Client: My target is bacterial large ribosomal subunit protein uL18: MHKDKSETRKKVKARIRKRVRAKIRGSAERPRVFVFKSNRYIYVQAVNDENGTVLVSACTLEKALKEKVKNTKNKDACQSLGQVLAERLKEKKIERIVFDRGTYPYHGRVKTLADALRKGGLAF

My starting antibody Fv is: VH: QVELVQSGAEVKKPGESLKISCKGSGYTLTDYVIGWVRQAPGKGLEWMGEIYTDDGDTEYSPSFQGQVTISADKSISTAYLQWSSLKASDTAMYYCARLDGTSLALEYWGQGTLVTVSS VL: DIALTQPASVSGSPGQSITISCTGTSSDKGYYYSFSWYQQHPGKAPKLMIYEVSKRASGVSNRFSGSKSGNTASLTISGLQAEDEADYYCSSRSGNSSNQVFGGGTKLTVL

Structure prediction before any mutation:
Amino acid sequence: MHKDKSETRKKVKARIRKRVRAKIRGSAERPRVFVFKSNRYIYVQAVNDENGTVLVSACTLEKALKEKVKNTKNKDACQSLGQVLAERLKEKKIERIVFDRGTYPYHGRVKTLADALRKGGLAF
Amino acid sequence: QVELVQSGAEVKKPGESLKISCKGSGYTLTDYVIGWVRQAPGKGLEWMGEIYTDDGDTEYSPSFQGQVTISADKSISTAYLQWSSLKASDTAMYYCARLDGTSLALEYWGQGTLVTVSS
Amino acid sequence: DIALTQPASVSGSPGQSITISCTGTSSDKGYYYSFSWYQQHPGKAPKLMIYEVSKRASGVSNRFSGSKSGNTASLTISGLQAEDEADYYCSSRSGNSSNQVFGGGTKLTVL
């Protein structure tokens, strides 16, 4: 009886994803910042995984951000988004984060967002 | 005070086309995102998809991709849901809702448009 | 994609507290974002009650609270009143989808 190699590969990928998620966990003092992209906007949250709380969030659809950038999904939008999120984190006296890029490659817009967070004073 | 006013109830036969509307008001005109939600009689809520009214960019739920067309006319702050050929299974209440720009929650809802498709 | 499971019904007496659960099935999804709760009275449009897990929408009574543990979000209604009798839907997003997904809904009966 032949073993289905496609199912074996899915199980290996699922196992790898579990290990990565276990290492990327947020707390109140060092929240997890994750990135979510749609066709037209970018959304970020800083979460405390210990209790499920969303500490801060930001989105390129916010009026203030939309007024500053023409495209709500480009690198300029990511730079502005990172700046806003950093300001909101600093208002809550948070200076350290865990950056969670999810399944997105660490370059381009995701990297620009991370760079903006570091420029805003966040350590990670 | 944001309001979403939907077009009136429709009674149609299978195979007919239909376009229903959702007009936003009470808001200084800026781009906003409108989503469509279906509720079959006696059933739960189903997300259909969303549109950015400024440029007409859409994003459909996989279950509804290719089944309906979502469009908008930003000059009159109106979003549309359209069928080229209705089926009896399209009988439902259809809601539009506006996404909050920060949380992406469905903060404002239209009153609903009942679509009845029967022979 | 994500699926959200709710009990079909819950009931309580006036003045009691009840909790409605919303459990994500996430065999291949690790992240549930922005859990929200919607109330729907018969013949009416849904109304946003809770967003981002635990934040109350404008004008929503503090008798409504939300929480999350793991992939399970909870809506708690304290001091039940007759007008709380309605259908309640949770919704969430995931890291692999920009769209919302609704739970199947829970009918709350106030005895």

Where do they meet?

Consultant: On the target's strands and neighbouring loops. I mark heavy and light chain residues H: and L:, leave target residues unprefixed, and number each chain sequentially. H:Leu104 and L:Tyr33 cover an aromatic patch of Phe34, Phe36, Tyr41 and Tyr43, while the heavy loops also reach Arg40, Leu61, Glu62 and Lys66. Every structure and verdict here comes from prediction rather than measurement.

Client: What does glycine in place of L:Ser34 do?

Consultant: It is predicted to be deleterious. Serine hydrogen-bonds to Tyr43, and glycine lacks its hydroxyl. That may be the cost, though the variant has no reliable pose.

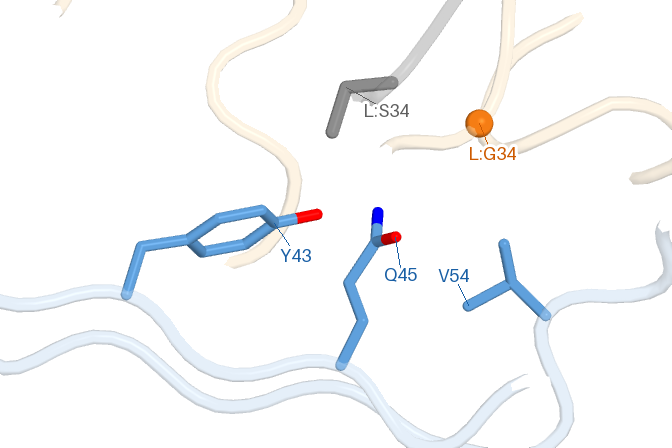
Glycine in place of L:Ser34 near Tyr43, with the old side chain gray, the new orange and target residues blue. Throughout, dashed lines are the polar contacts of just the one model drawn; the text counts only contacts that most of the models share.

Client: And lysine in place of L:Ser34, with alanine in place of L:Ser98?

Consultant: That gives a poorer predicted binder. The serines meet Tyr43 and Ser38 respectively. Their replacements cannot be placed with confidence, and either could be responsible.

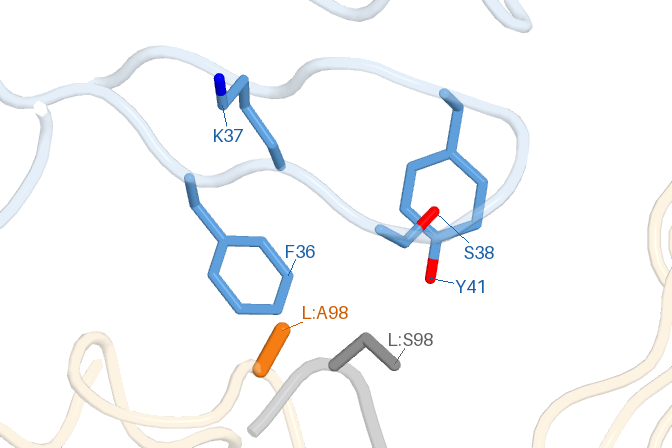
Alanine in place of L:Ser98, overlaid on the earlier pose near Ser38.

Client: What about isoleucine in place of H:Glu50 and glutamate in place of H:Tyr52?

Consultant: The pair is predicted to be deleterious. It removes a carboxylate that hydrogen-bonds to Tyr41 and a ring lying against Arg40. The new arrangement is uncertain.

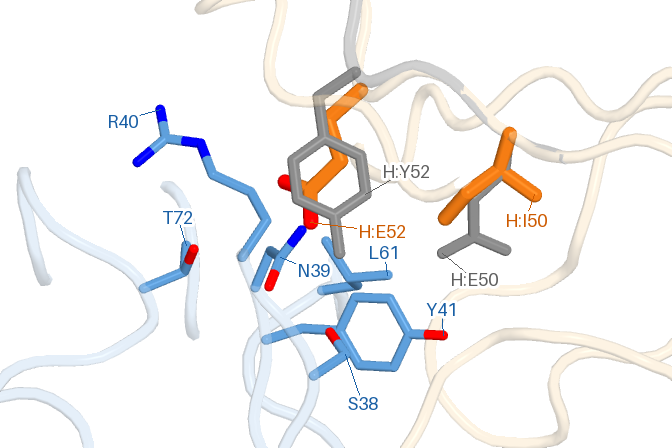
Isoleucine in place of H:Glu50 and glutamate in place of H:Tyr52, overlaid near Arg40 and Tyr41.

Client: Glutamine in place of H:Asp31, methionine in place of H:Tyr52 and tyrosine in place of L:Ser97?

Consultant: This is a better predicted binder and becomes the current lead. Glutamine keeps the backbone hydrogen bond to Lys66 and adds one to Lys70's backbone. Methionine touches Leu61 as well as Arg40, and tyrosine covers Phe34 and Phe36, where serine only grazed Phe36. More nonpolar contact plausibly helps, but the pose shifts and salt bridges rearrange, so this round credits no single mutation.

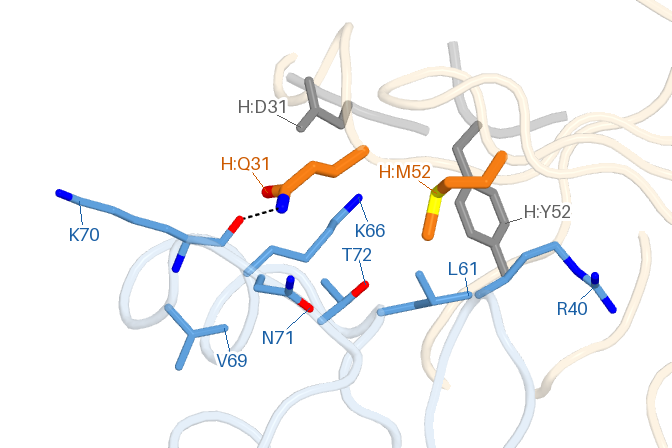
Glutamine in place of H:Asp31 and methionine in place of H:Tyr52, near Arg40, Leu61 and Lys66.

Client: From there, glutamate in place of H:Gln31 and methionine in place of L:Tyr33?

Consultant: Together they are predicted to be deleterious. Glutamate loses the bonds to Lys66 and Lys70. In the current lead, L:Tyr33 lies along Val47 and Gly52 to Val54 and hydrogen-bonds to Gln45 and Asp49; methionine instead meets Phe34 and Phe36 in a shifted pose.

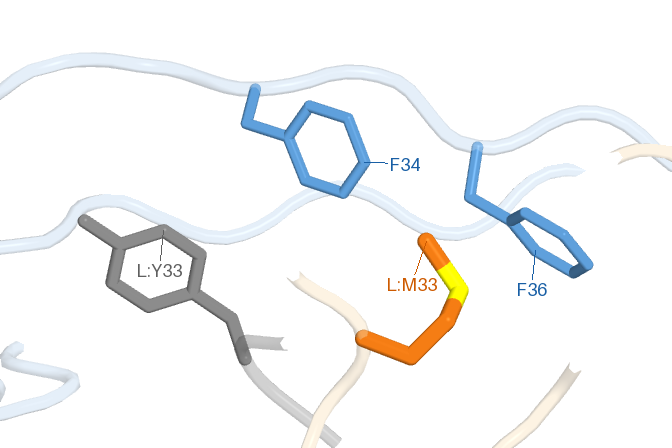
Methionine in place of L:Tyr33 near Phe34 and Phe36, with the old binder overlaid on the new pose.

Client: Leucine in place of H:Val33, with tyrosine in place of H:Glu50?

Consultant: A far poorer predicted binder results. Valine sits against Tyr41 and Leu61, and glutamate now pairs with Arg40. No dependable pose emerges, but added bulk and lost charge are both suspects.

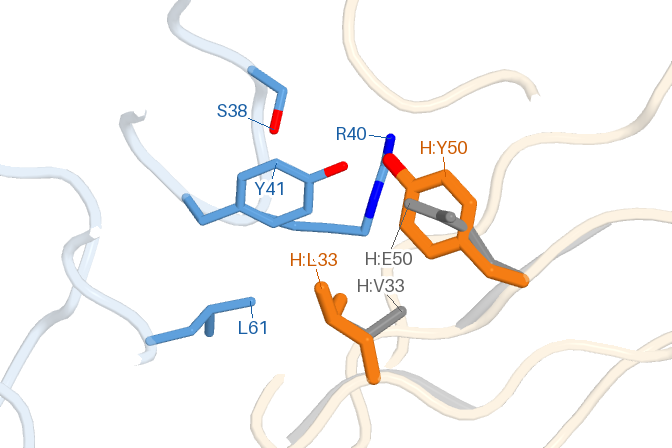
Leucine in place of H:Val33 and tyrosine in place of H:Glu50, overlaid near Arg40, Tyr41 and Leu61.

Client: How about tyrosine in place of H:Met52 alone?

Consultant: That reversion is predicted to be strongly deleterious, leaving no trustworthy pose. The starting design accommodates tyrosine, so I infer that flexible methionine better fits Arg40 and Leu61 in the shifted arrangement.

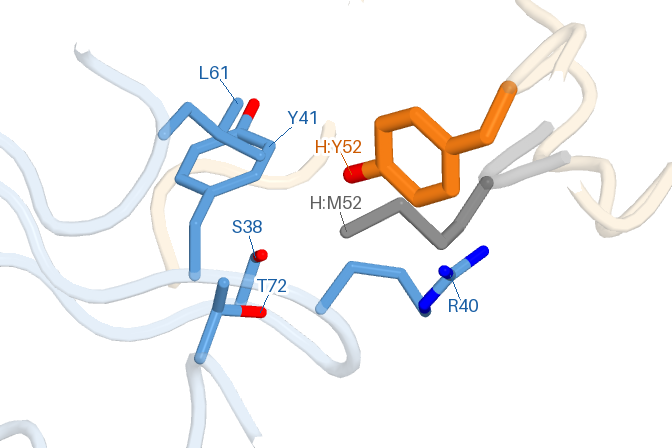
Tyrosine in place of H:Met52, near Arg40 and Leu61.

Client: Methionine in place of H:Gly101 and isoleucine in place of H:Leu104?

Consultant: This is a much poorer predicted binder. Glycine skims Cys59, Leu61 and Glu62, while leucine rests on Tyr41 and Tyr43. A new side chain or altered branching could spoil that fit, though the geometry is unresolved.

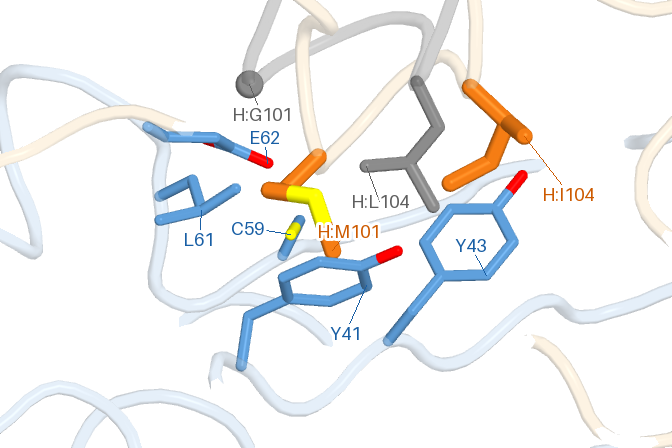
Methionine in place of H:Gly101 and isoleucine in place of H:Leu104, overlaid near Tyr43 and Glu62.

Client: Tyrosine in place of H:Met52, plus threonine in place of H:Gly101?

Consultant: The prediction is strongly deleterious, with no settled pose. Giving up methionine against Arg40 and Leu61 for tyrosine is already costly alone, so this says little about threonine.

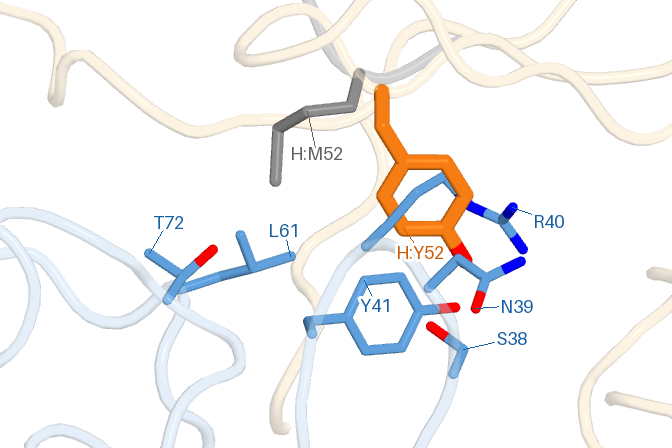
Tyrosine in place of H:Met52, overlaid near Arg40, Tyr41 and Leu61.

Client: What does tyrosine in place of L:Val53 give?

Consultant: A poorer predicted binder. Valine hardly reaches Gly52, whereas tyrosine contacts Val54. However, the pose moves, and L:Tyr33 trades Gln45, Val47 and Asp49 for Phe36 and Tyr43, which may outweigh the local gain.

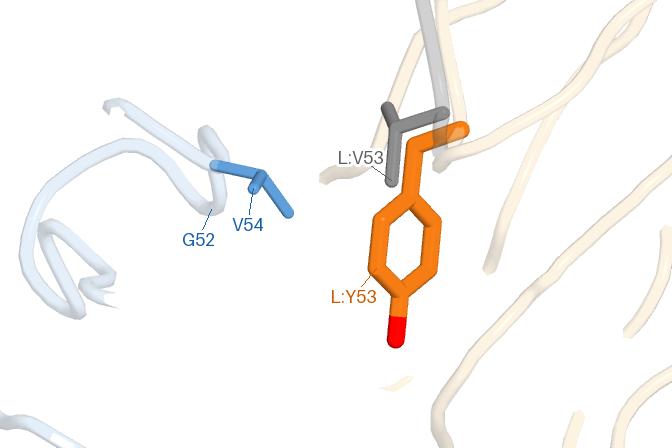
Tyrosine in place of L:Val53, near Gly52 and Val54.

Client: And aspartate in place of H:Gln31?

Consultant: Restoring this starting residue is predicted to be beneficial, and the variant becomes the current lead. Aspartate stays against Lys66 without glutamine's hydrogen bonds. Elsewhere, H:Asp54 gains a salt bridge to Lys66 and H:Gly101 bonds to Glu62 backbone to backbone, although bridges from H:Asp57 to Lys73 and H:Glu59 to Arg40 disappear. The benefit may be indirect.

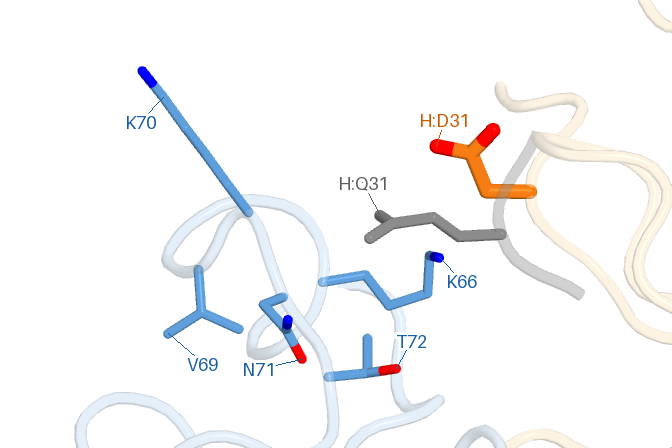
Aspartate in place of H:Gln31, near Lys66 and Lys70.

Client: Phenylalanine in place of H:Leu29, threonine in place of H:Gly101 and asparagine in place of L:Tyr97?

Consultant: They make a far poorer predicted binder. Leucine touches Lys63, glycine bonds to Glu62, and tyrosine lies against Phe36, Tyr41 and Tyr43. Small, polar asparagine probably suits those rings badly, but there is no credible pose, and the effects cannot be separated.

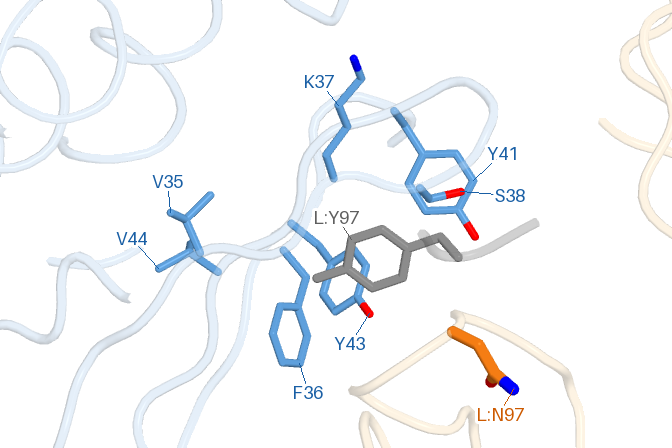
Asparagine in place of L:Tyr97, near Phe36, Tyr41 and Tyr43.

Client: Tryptophan in place of L:Lys55 and isoleucine in place of L:Tyr97?

Consultant: This round is predicted to be beneficial, and both mutations enter the current lead. Lysine leans on Val54, whereas tryptophan hydrogen-bonds to its backbone. Isoleucine loses a backbone bond to Tyr41 but keeps the aromatic neighbours and adds Ser38 and Ile42. Either change could supply the gain.

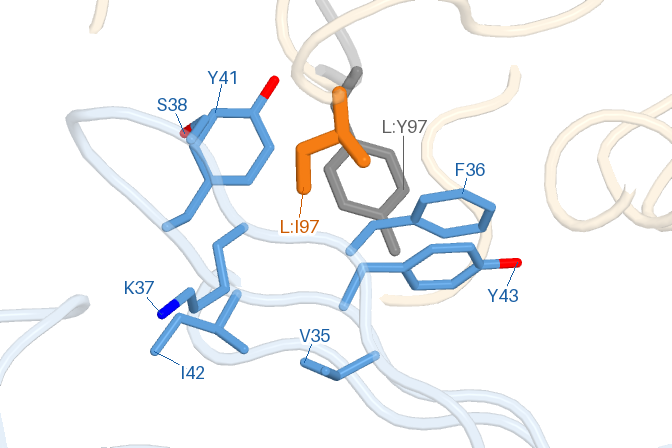
Isoleucine in place of L:Tyr97, near Phe36, Ser38 and Ile42.

Client: Asparagine in place of H:Thr102, valine in place of H:Leu104 and glutamine in place of L:Val53?

Consultant: The combination is predicted to be highly deleterious. Threonine hydrogen-bonds to Glu62, leucine spans Tyr41, Tyr43 and Cys59, and L:Val53 only brushes Gly52. Shortening leucine might leave a gap, but no firm pose confirms it.

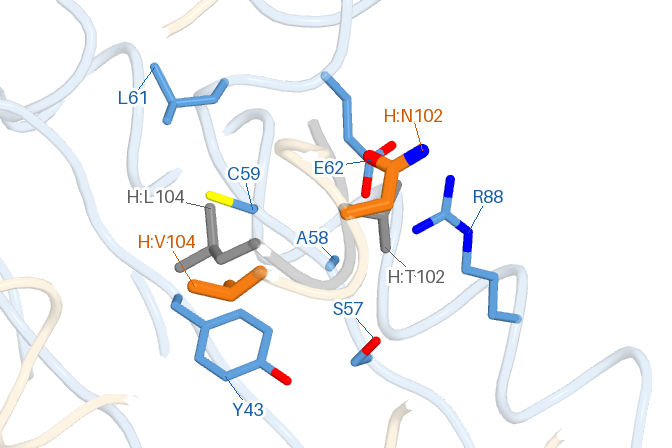
Asparagine in place of H:Thr102 and valine in place of H:Leu104, overlaid near Tyr43, Cys59 and Glu62.

Client: Aspartate in place of H:Glu59, with valine in place of L:Ile97?

Consultant: That is a poorer predicted binder. Both acids make only glancing contact, while valine no longer reaches Ser38 or Ile42. Lost packing is a plausible cause, though neither mutation is isolated.

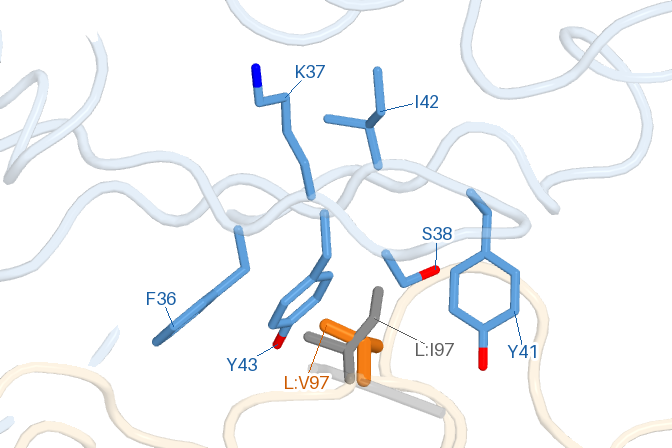
Valine in place of L:Ile97, near Ser38, Tyr41 and Ile42.

Client: What of methionine in place of H:Ser103?

Consultant: It is predicted to be strongly deleterious. Serine scarcely meets Tyr43, so lost contacts do not explain it, and the variant cannot be placed reliably. The loop may lack room for methionine.

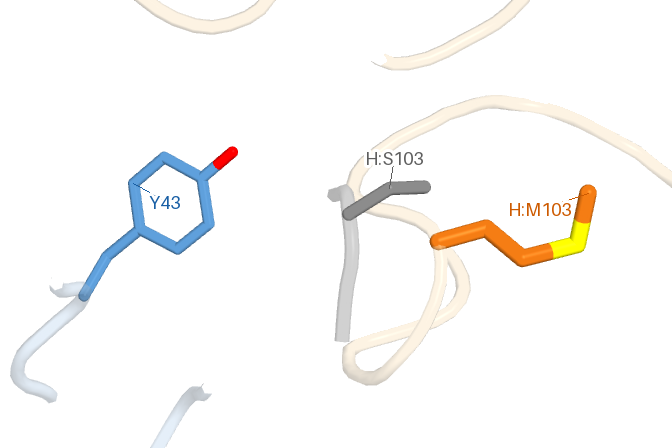
Methionine in place of H:Ser103, overlaid near Tyr43.

Client: And glutamine in place of H:Met52?

Consultant: The result is a much poorer predicted binder. Both residues lie against Arg40, but with glutamine H:Gly101 loses its bond to Glu62, H:Leu104 leaves Cys59, and L:Tyr33 exchanges Val47 for Phe36 and Tyr43. A polar group here seems to unsettle the wider interface.

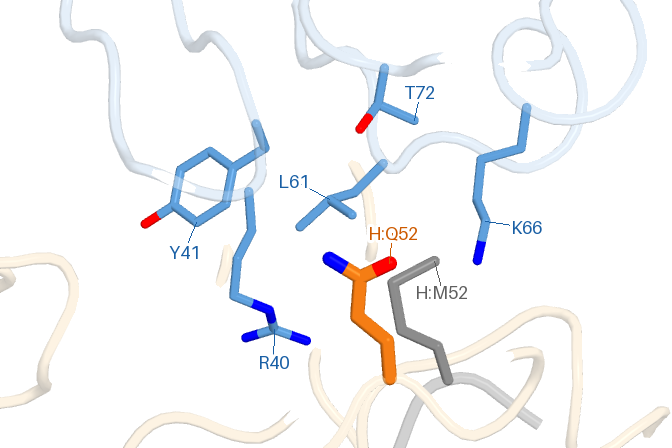
Glutamine in place of H:Met52, near Arg40 and Leu61.

Client: Which design ranks highest overall?

Consultant: The one with methionine in place of H:Tyr52, tryptophan in place of L:Lys55 and isoleucine in place of L:Ser97. It is a far better predicted binder than the start, with a moderately confident interface. Its sequence is: VH: QVELVQSGAEVKKPGESLKISCKGSGYTLTDYVIGWVRQAPGKGLEWMGEIMTDDGDTEYSPSFQGQVTISADKSISTAYLQWSSLKASDTAMYYCARLDGTSLALEYWGQGTLVTVSS VL: DIALTQPASVSGSPGQSITISCTGTSSDKGYYYSFSWYQQHPGKAPKLMIYEVSWRASGVSNRFSGSKSGNTASLTISGLQAEDEADYYCSSRSGNISNQVFGGGTKLTVL

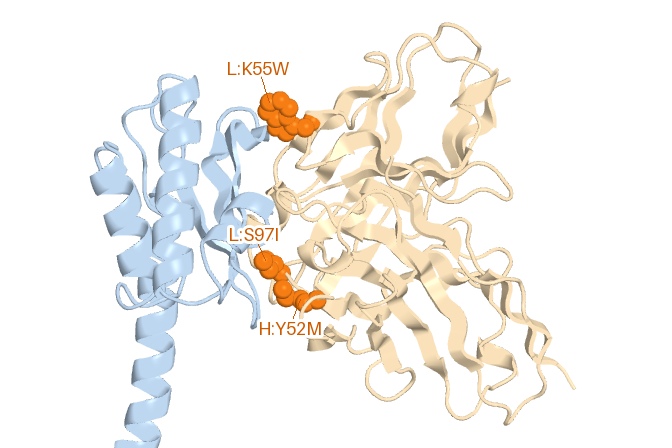
The whole final complex, with the target pale blue, the binder pale orange and side chains differing from the start as orange spheres.

Client: So what does this target want from a binder?

Consultant: The predictions favor well-fitted hydrophobic side chains on the aromatic patch: L:Ile97 against Phe36, Tyr41 and Tyr43, H:Leu104 against the same tyrosines, and L:Tyr33 stretching from Phe34 to Val54. Beside Arg40, they prefer flexible, nonpolar H:Met52 to tyrosine or glutamine.

Around that core, the favored design sets acids against basic residues: H:Asp31 with Lys63, H:Asp54 with Lys66, and H:Asp55 and H:Asp57 with Arg40. Hydrogen bonds link H:Glu50 to Tyr41, L:Glu52 to Tyr43 and Ser57, L:Trp55 to Val54's backbone, and H:Gly101 and H:Thr102 to Glu62.

The predictions argue against bulk at H:Ser103 or L:Val53, and against removing L:Ser34's side chain. They also discourage enlarging H:Gly101, reshaping H:Leu104, replacing H:Glu50 or shrinking L:Ile97, although that evidence comes only from combined mutations.